# Designing a minibinder for acyloxyacyl hydrolase

The target is acyloxyacyl hydrolase from Ectothiorhodospiraceae, possibly just one domain of it.

Target sequence: MIRKTKASYAASKLSSQPDAGRPDGGGLRWGALVALLAAMAIPVTAEASQFGVRVGASMGNGVSYNSQEVYWRTGLPWGVGQPQSWHVRSALELNAGRLATSDDSLTTAGAGLHLRLQNPEVPVAVSGGIGPTYLSESQLADRDFGGHWQFTSHIGAFASLGPGIGVGYRIQHTSNGGLYSDNDGYTVQAVELRLSF

Starting binder sequence: SRSWWDDDDDDYGYGYYGGRYLDDEDDVEAFAALLTLFSAAELLVARSDDDDDPPTRDFAAAAIVFFALVLAVVEEAERRR

All structures and outcomes here are computed, so every statement about binding is a prediction rather than a measurement.

## 1. What does swapping Asp8 to Asn in a binder loop do?

Prediction: The effect is neutral. The swap removes a negative charge, but neither the start nor this variant settles into a reliable position on the target. The start remains the running best.

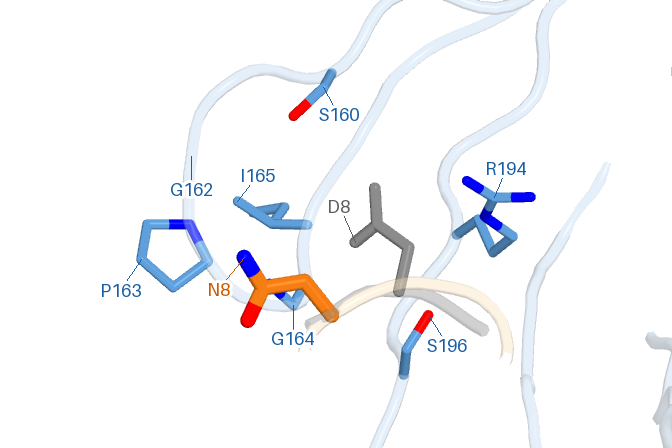
Asp8 to Asn with target Pro163 and Arg194; close-ups show the old side chain gray, the new one orange and target residues blue. Each close-up shows one of several predicted models, with close polar atoms joined by dashes; the text counts only contacts that most of the models share.

## 2. How does Trp4 to Tyr in a binder loop fare?

Prediction: The predicted effect is also neutral. With the smaller aromatic ring, the binder's placement stays uncertain, and the swap is dropped.

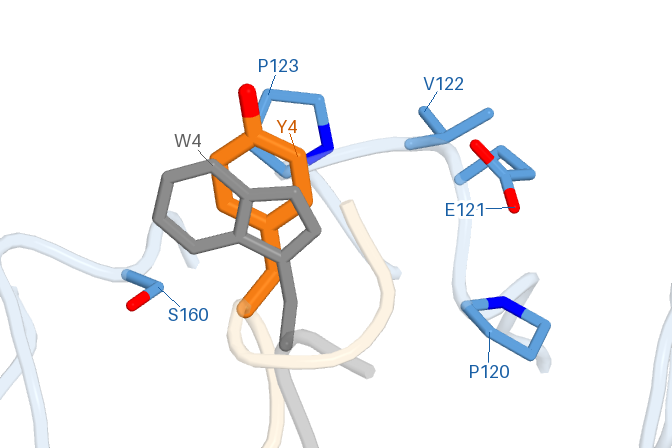
Trp4 to Tyr, with target Pro120 through Pro123.

## 3. What follows from Tyr16 to Phe in a binder loop?

Prediction: Little changes. Removing the hydroxyl yields no dependable docking, so the start stays in place.

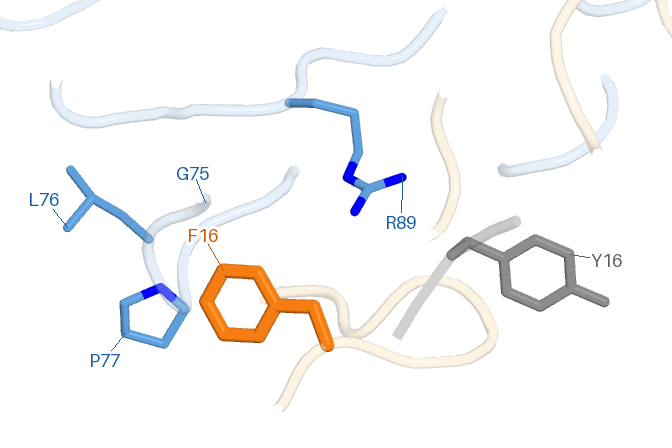
Tyr16 to Phe with target Pro77 and Arg89, the old binder overlaid on the new pose.

## 4. What about binder Asp10 to Glu in a loop and Leu69 to Met in helix 2?

Prediction: The pair is neutral. Both swaps preserve their residue's general chemistry, and there are still no trustworthy contacts to interpret. Neither is kept.

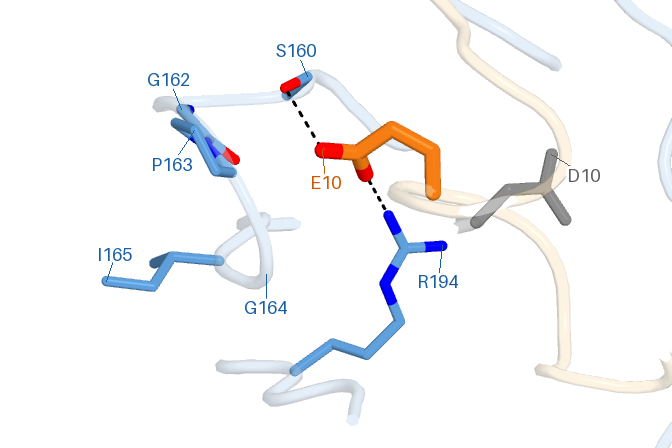
Asp10 to Glu with target Pro163 and Arg194, the old binder overlaid on the new pose.

## 5. What happens with binder Trp4 to Tyr in a loop, plus Glu42 to Thr and Val45 to Gln in helix 1?

Prediction: The predicted effect is positive, and this variant becomes the running best. A defined interface appears. Tyr4 lies against target Glu121, Val122 and Pro123 and makes a backbone hydrogen bond with Pro120. Thr42 grazes target Ile130 and Ser153. Gln45 hydrogen-bonds to target Ser153 and the backbones of Phe151 and His173.

Tyr4 was insufficient alone, so the helix swaps probably matter, perhaps by removing a charge beside a greasy residue or adding hydrogen bonds. Their shares cannot be separated.

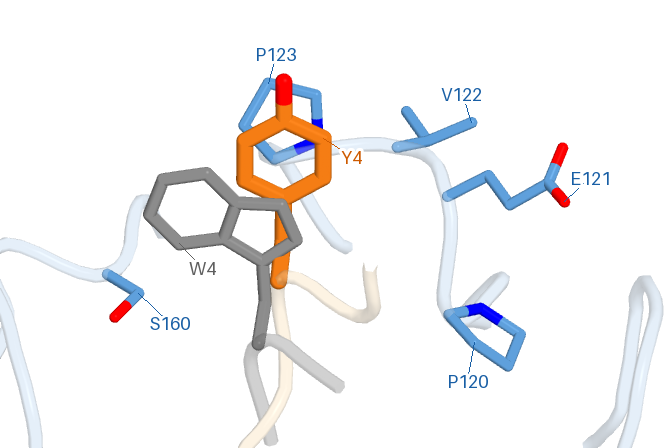
Trp4 to Tyr, with target Pro120 through Pro123.

## 6. How does Asp58 to Leu in binder helix 2 fare?

Prediction: The effect is positive, and Leu58 is carried forward. The aspartate had no stable partner, whereas leucine brushes target Met59 and Ile171. These nonpolar neighbours plausibly suit a hydrocarbon better than a charge. Binder Gln45 also gains contacts with target Phe151 and Ser175.

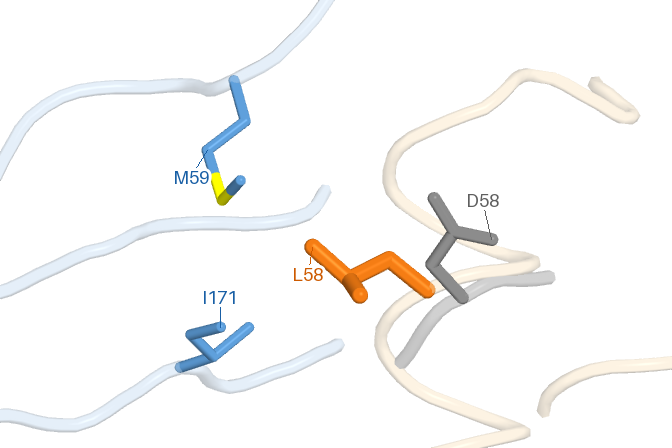
Asp58 to Leu, with target Met59 and Ile171.

## 7. What does Gly19 to Val in a binder loop do?

Prediction: This swap has a positive predicted effect and joins the running best. Glycine only skimmed target Pro77, while valine rests against target Trp78 and Arg89. Its branched side chain probably supplies packing surface and may steady the loop.

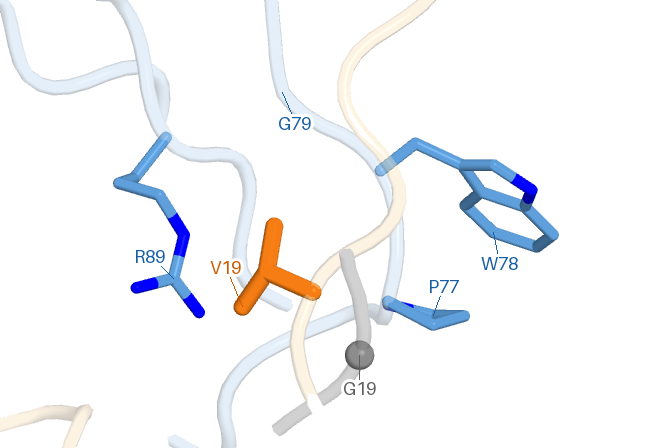
Gly19 to Val, with target Pro77, Trp78 and Arg89.

## 8. What follows from binder Asp11 to Gly in a loop and Pro55 to Ala in helix 2?

Prediction: Together their effect is positive, and both stay. Asp11 had no lasting contact, while Gly11 lightly touches target Ala48, Ser49 and Phe197. Ala55 keeps proline's packing against target Met59 and Thr187 but loses Gly60. Extra backbone freedom or the loss of an unpaired charge could help, though these modest contact changes do not settle the cause.

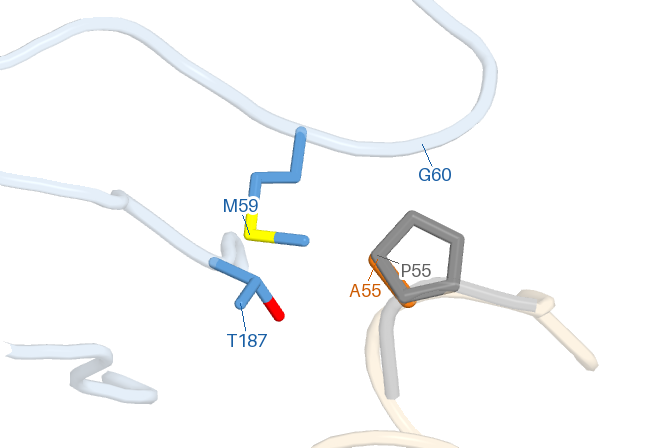
Pro55 to Ala, with target Met59, Gly60 and Thr187.

## 9. What about the binder loop swaps Asp8 to Glu and Asp10 to Thr?

Prediction: The net effect is neutral, so neither is adopted. The longer Glu8 forms salt bridges with target Arg116 and Arg194, where Asp8 had no regular partner. Thr10, however, gives up aspartate's bridge to Arg116 and only grazes target Glu47 and Ala48. Gain and loss may cancel.

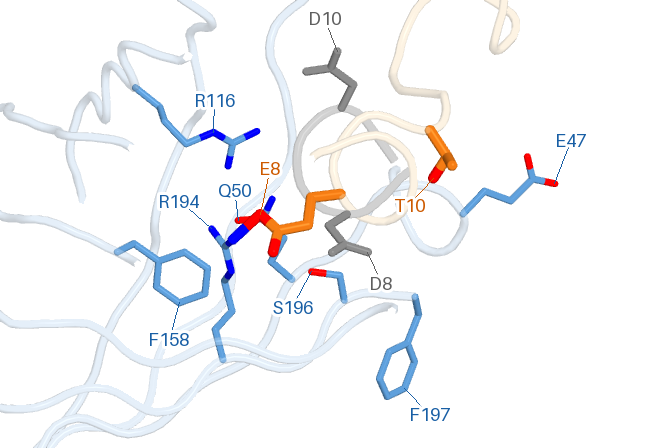
Asp8 to Glu and Asp10 to Thr, with target Glu47, Arg116 and Arg194.

## 10. What happens with Ala46 to Leu in binder helix 1?

Prediction: The effect is negligible, and Ala46 stays. Leucine turns a glancing contact with target His173 into real packing, but the added bulk brings no predicted benefit.

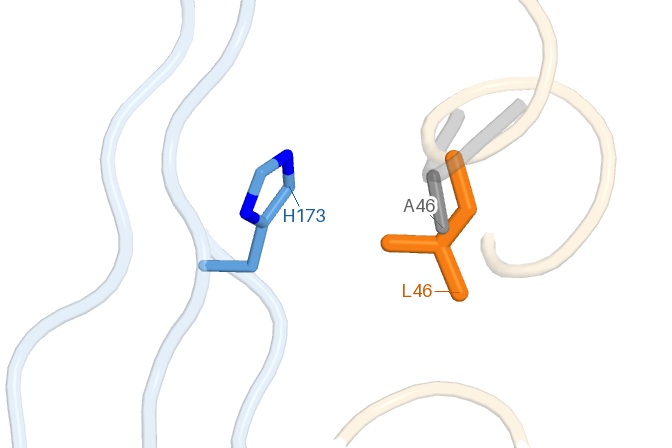
Ala46 to Leu, with target His173.

## 11. How do binder Trp5 to Phe in a loop and Gln45 to Pro in helix 1 fare?

Prediction: The predicted effect is negative, and the variant is discarded. Phe5 retains most of tryptophan's packing, including target Pro123 and Phe158, but loses Ser160 and the hydrogen bonds to the backbones of Asn119 and Val122.

Pro45 loses glutamine's whole network with target Phe151, Ser153, His173 and Ser175. Proline also lacks the backbone NH that a helix needs, making it the likelier culprit, although the swaps came together.

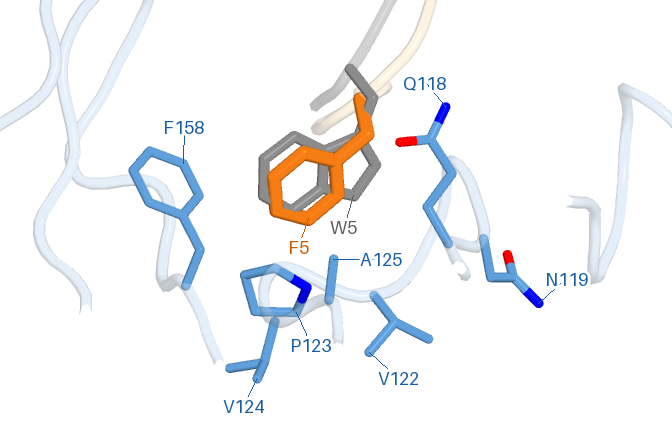
Trp5 to Phe, with target Asn119, Val122, Pro123 and Phe158.

## 12. What does Gln45 to Ile in binder helix 1 do?

Prediction: The effect is neutral, and Gln45 remains. Isoleucine cannot make glutamine's side-chain hydrogen bonds, yet it packs against target Phe151 and Ser175 and keeps the backbone bond to Ser175. Those side-chain bonds therefore seem replaceable when the residue stays in contact.

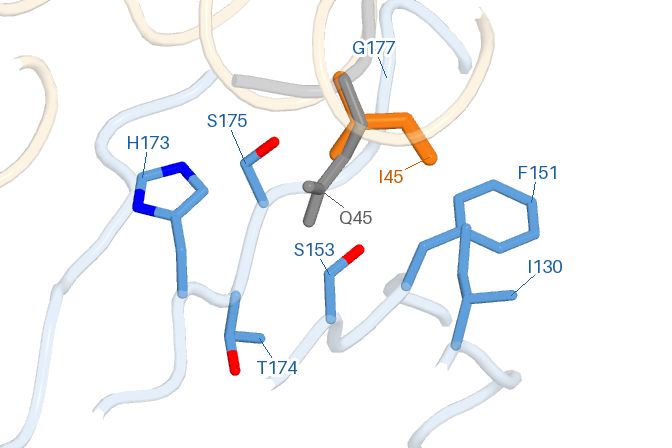
Gln45 to Ile, with target Phe151, Ser153, His173 and Ser175.

## 13. What follows from Phe38 to Met in binder helix 1?

Prediction: A positive effect makes this the running best. Phenylalanine packed against target Leu113 alone, while methionine also reaches Leu115 and Ile130. A flexible chain probably follows this greasy strand surface better than a rigid ring. Elsewhere, binder Asp7 gains a salt bridge with target Arg89.

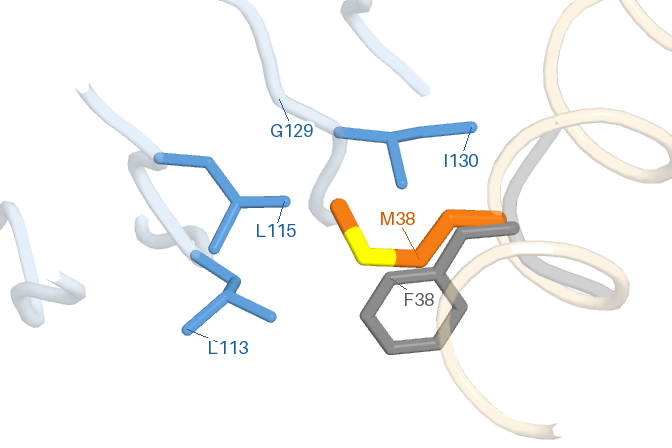
Phe38 to Met, with target Leu113, Leu115 and Ile130.

## 14. What about binder Trp5 to Phe in a loop and Val28 to Leu in helix 1?

Prediction: The predicted effect is positive, and both swaps are kept. Phe5 again loses tryptophan's hydrogen bonds while holding most of its packing. Leu28 just reaches target Val80, where valine had no steady contact, and binder Tyr12 gains a hydrogen bond to target Gln50.

These contacts do not clearly explain the gain. Phe5 is evidently tolerated here, which strengthens the suspicion against Pro45 in variant 11.

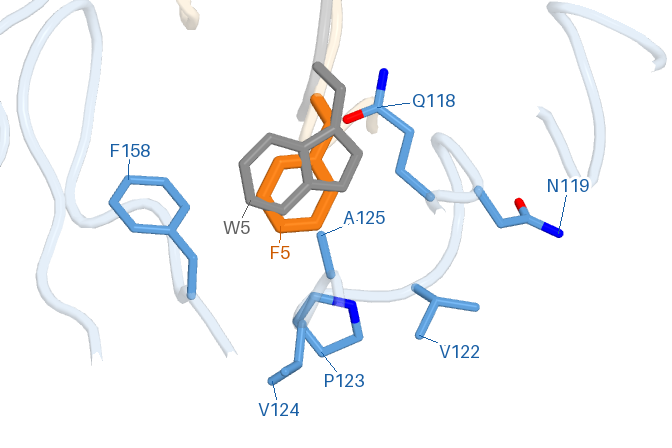
Trp5 to Phe, with target Gln118, Pro123, Val124 and Phe158.

## 15. What happens with binder Tyr4 to Trp and Asp51 to Pro in loops, plus Ala41 to Ser in helix 1?

Prediction: The combined effect is neutral, and none is retained. Trp4 keeps tyrosine's contacts and adds packing on target Pro120. Ser41 skims target Ile130 as alanine did, and Pro51 loses the salt bridge to target Arg143. The changes may offset one another, or each may matter little.

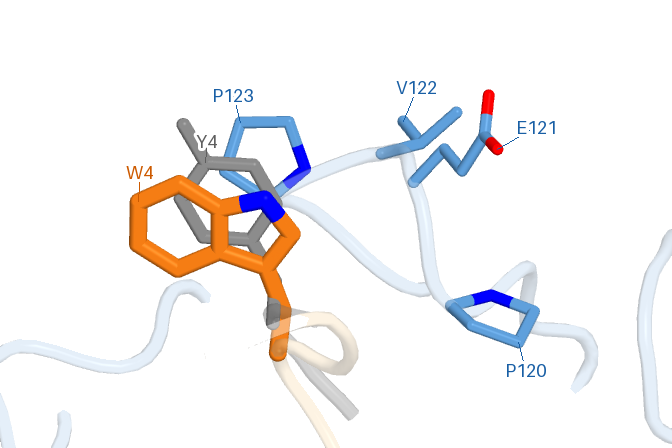
Tyr4 to Trp, with target Pro120 through Pro123.

## 16. How does Asp51 to His in a binder loop fare?

Prediction: The effect is again neutral, so Asp51 stays. Histidine trades the salt bridge with target Arg143 for a hydrogen bond and packing with target Asp184. Together with the previous variant, this suggests the bridge is dispensable.

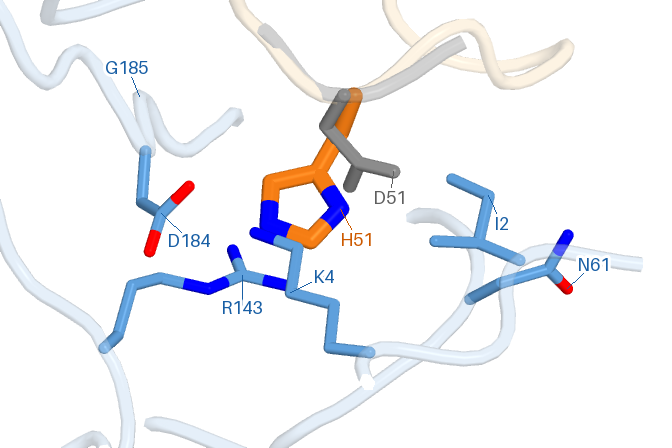
Asp51 to His, with target Arg143 and Asp184.

## 17. What does Asp49 to Asn in a binder loop do?

Prediction: There is no appreciable effect, and the swap is dropped. Asparagine loses the hydrogen bond to target His173 but still packs there, keeps the bond to the Gly185 backbone and adds one to the Asp184 backbone. The charge appears unnecessary.

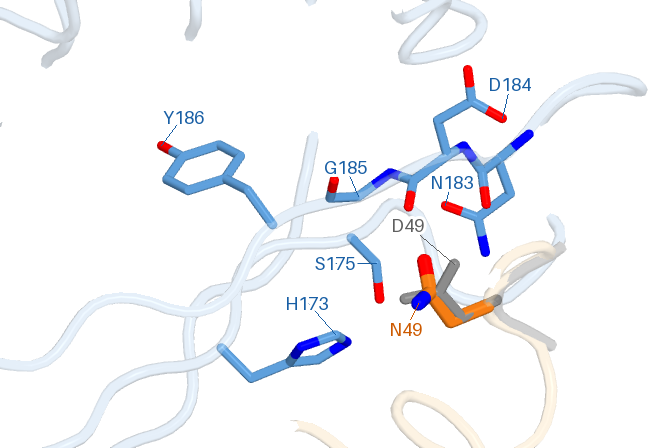
Asp49 to Asn, with target His173, Asp184 and Gly185.

## 18. What follows from Ala62 to Val in binder helix 2?

Prediction: The predicted effect is neutral, leaving the running best unchanged. Both residues pack against target Ile155, so the extra methyl groups find no new partner.

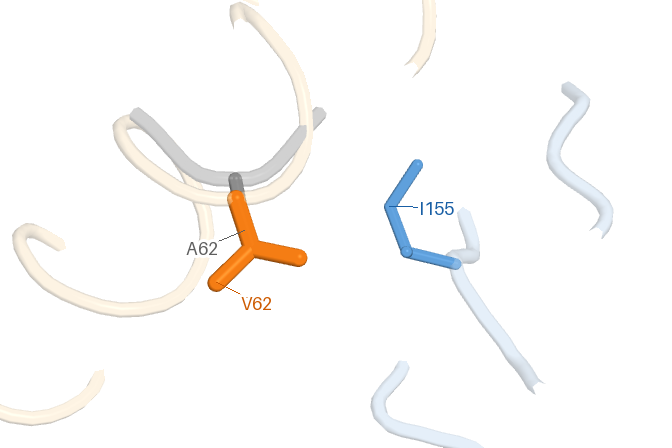
Ala62 to Val, with target Ile155.

## The resulting design

Variant 14 is the overall best. Its modelled interface is confident, and its predicted binding is far better than the start's.

Final binder sequence: SRSYFDDDDDGYGYGYYGVRYLDDEDDLEAFAALLTLMSAATLLQARSDDDDDPATRLFAAAAIVFFALVLAVVEEAERRR

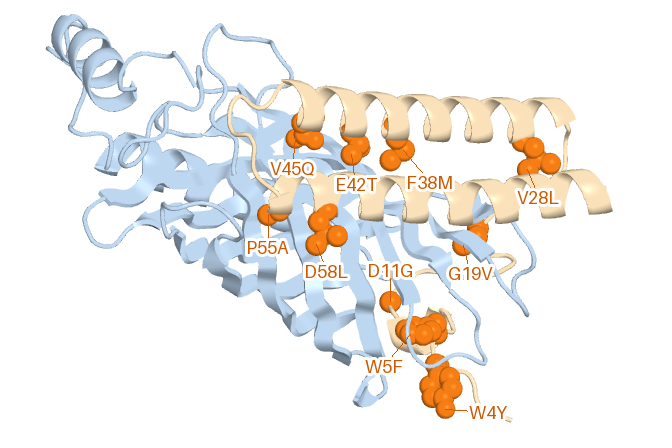
The final complex, with the target pale blue, the binder pale orange and side chains that differ from the start as orange spheres.

## What this target wants from a binder

The predictions favor nonpolar side chains along the target's strands: flexible Met38 against target Leu113, Leu115 and Ile130, and uncharged Leu58 near Met59 and Ile171. Binder Phe59 and Phe66, never varied, cover the strands around target Ile155 and Val126.

In the binder's loops, the models favor aromatics at positions 4 and 5 around target Pro123, and valine over glycine at 19 beside target Arg89. Binder Asp7 and Asp10 pair with target Arg89 and Arg116, while Tyr12 and Tyr21 add broad packing. Position 45 accepts glutamine or isoleucine against target Phe151 and Ser175.

The predictions argue against an acid at binder position 58, a phenylalanine ring at 38 and probably proline at 45. Extra bulk at 46 or 62 offers no computed gain, and the charges at 49 and 51 appear optional.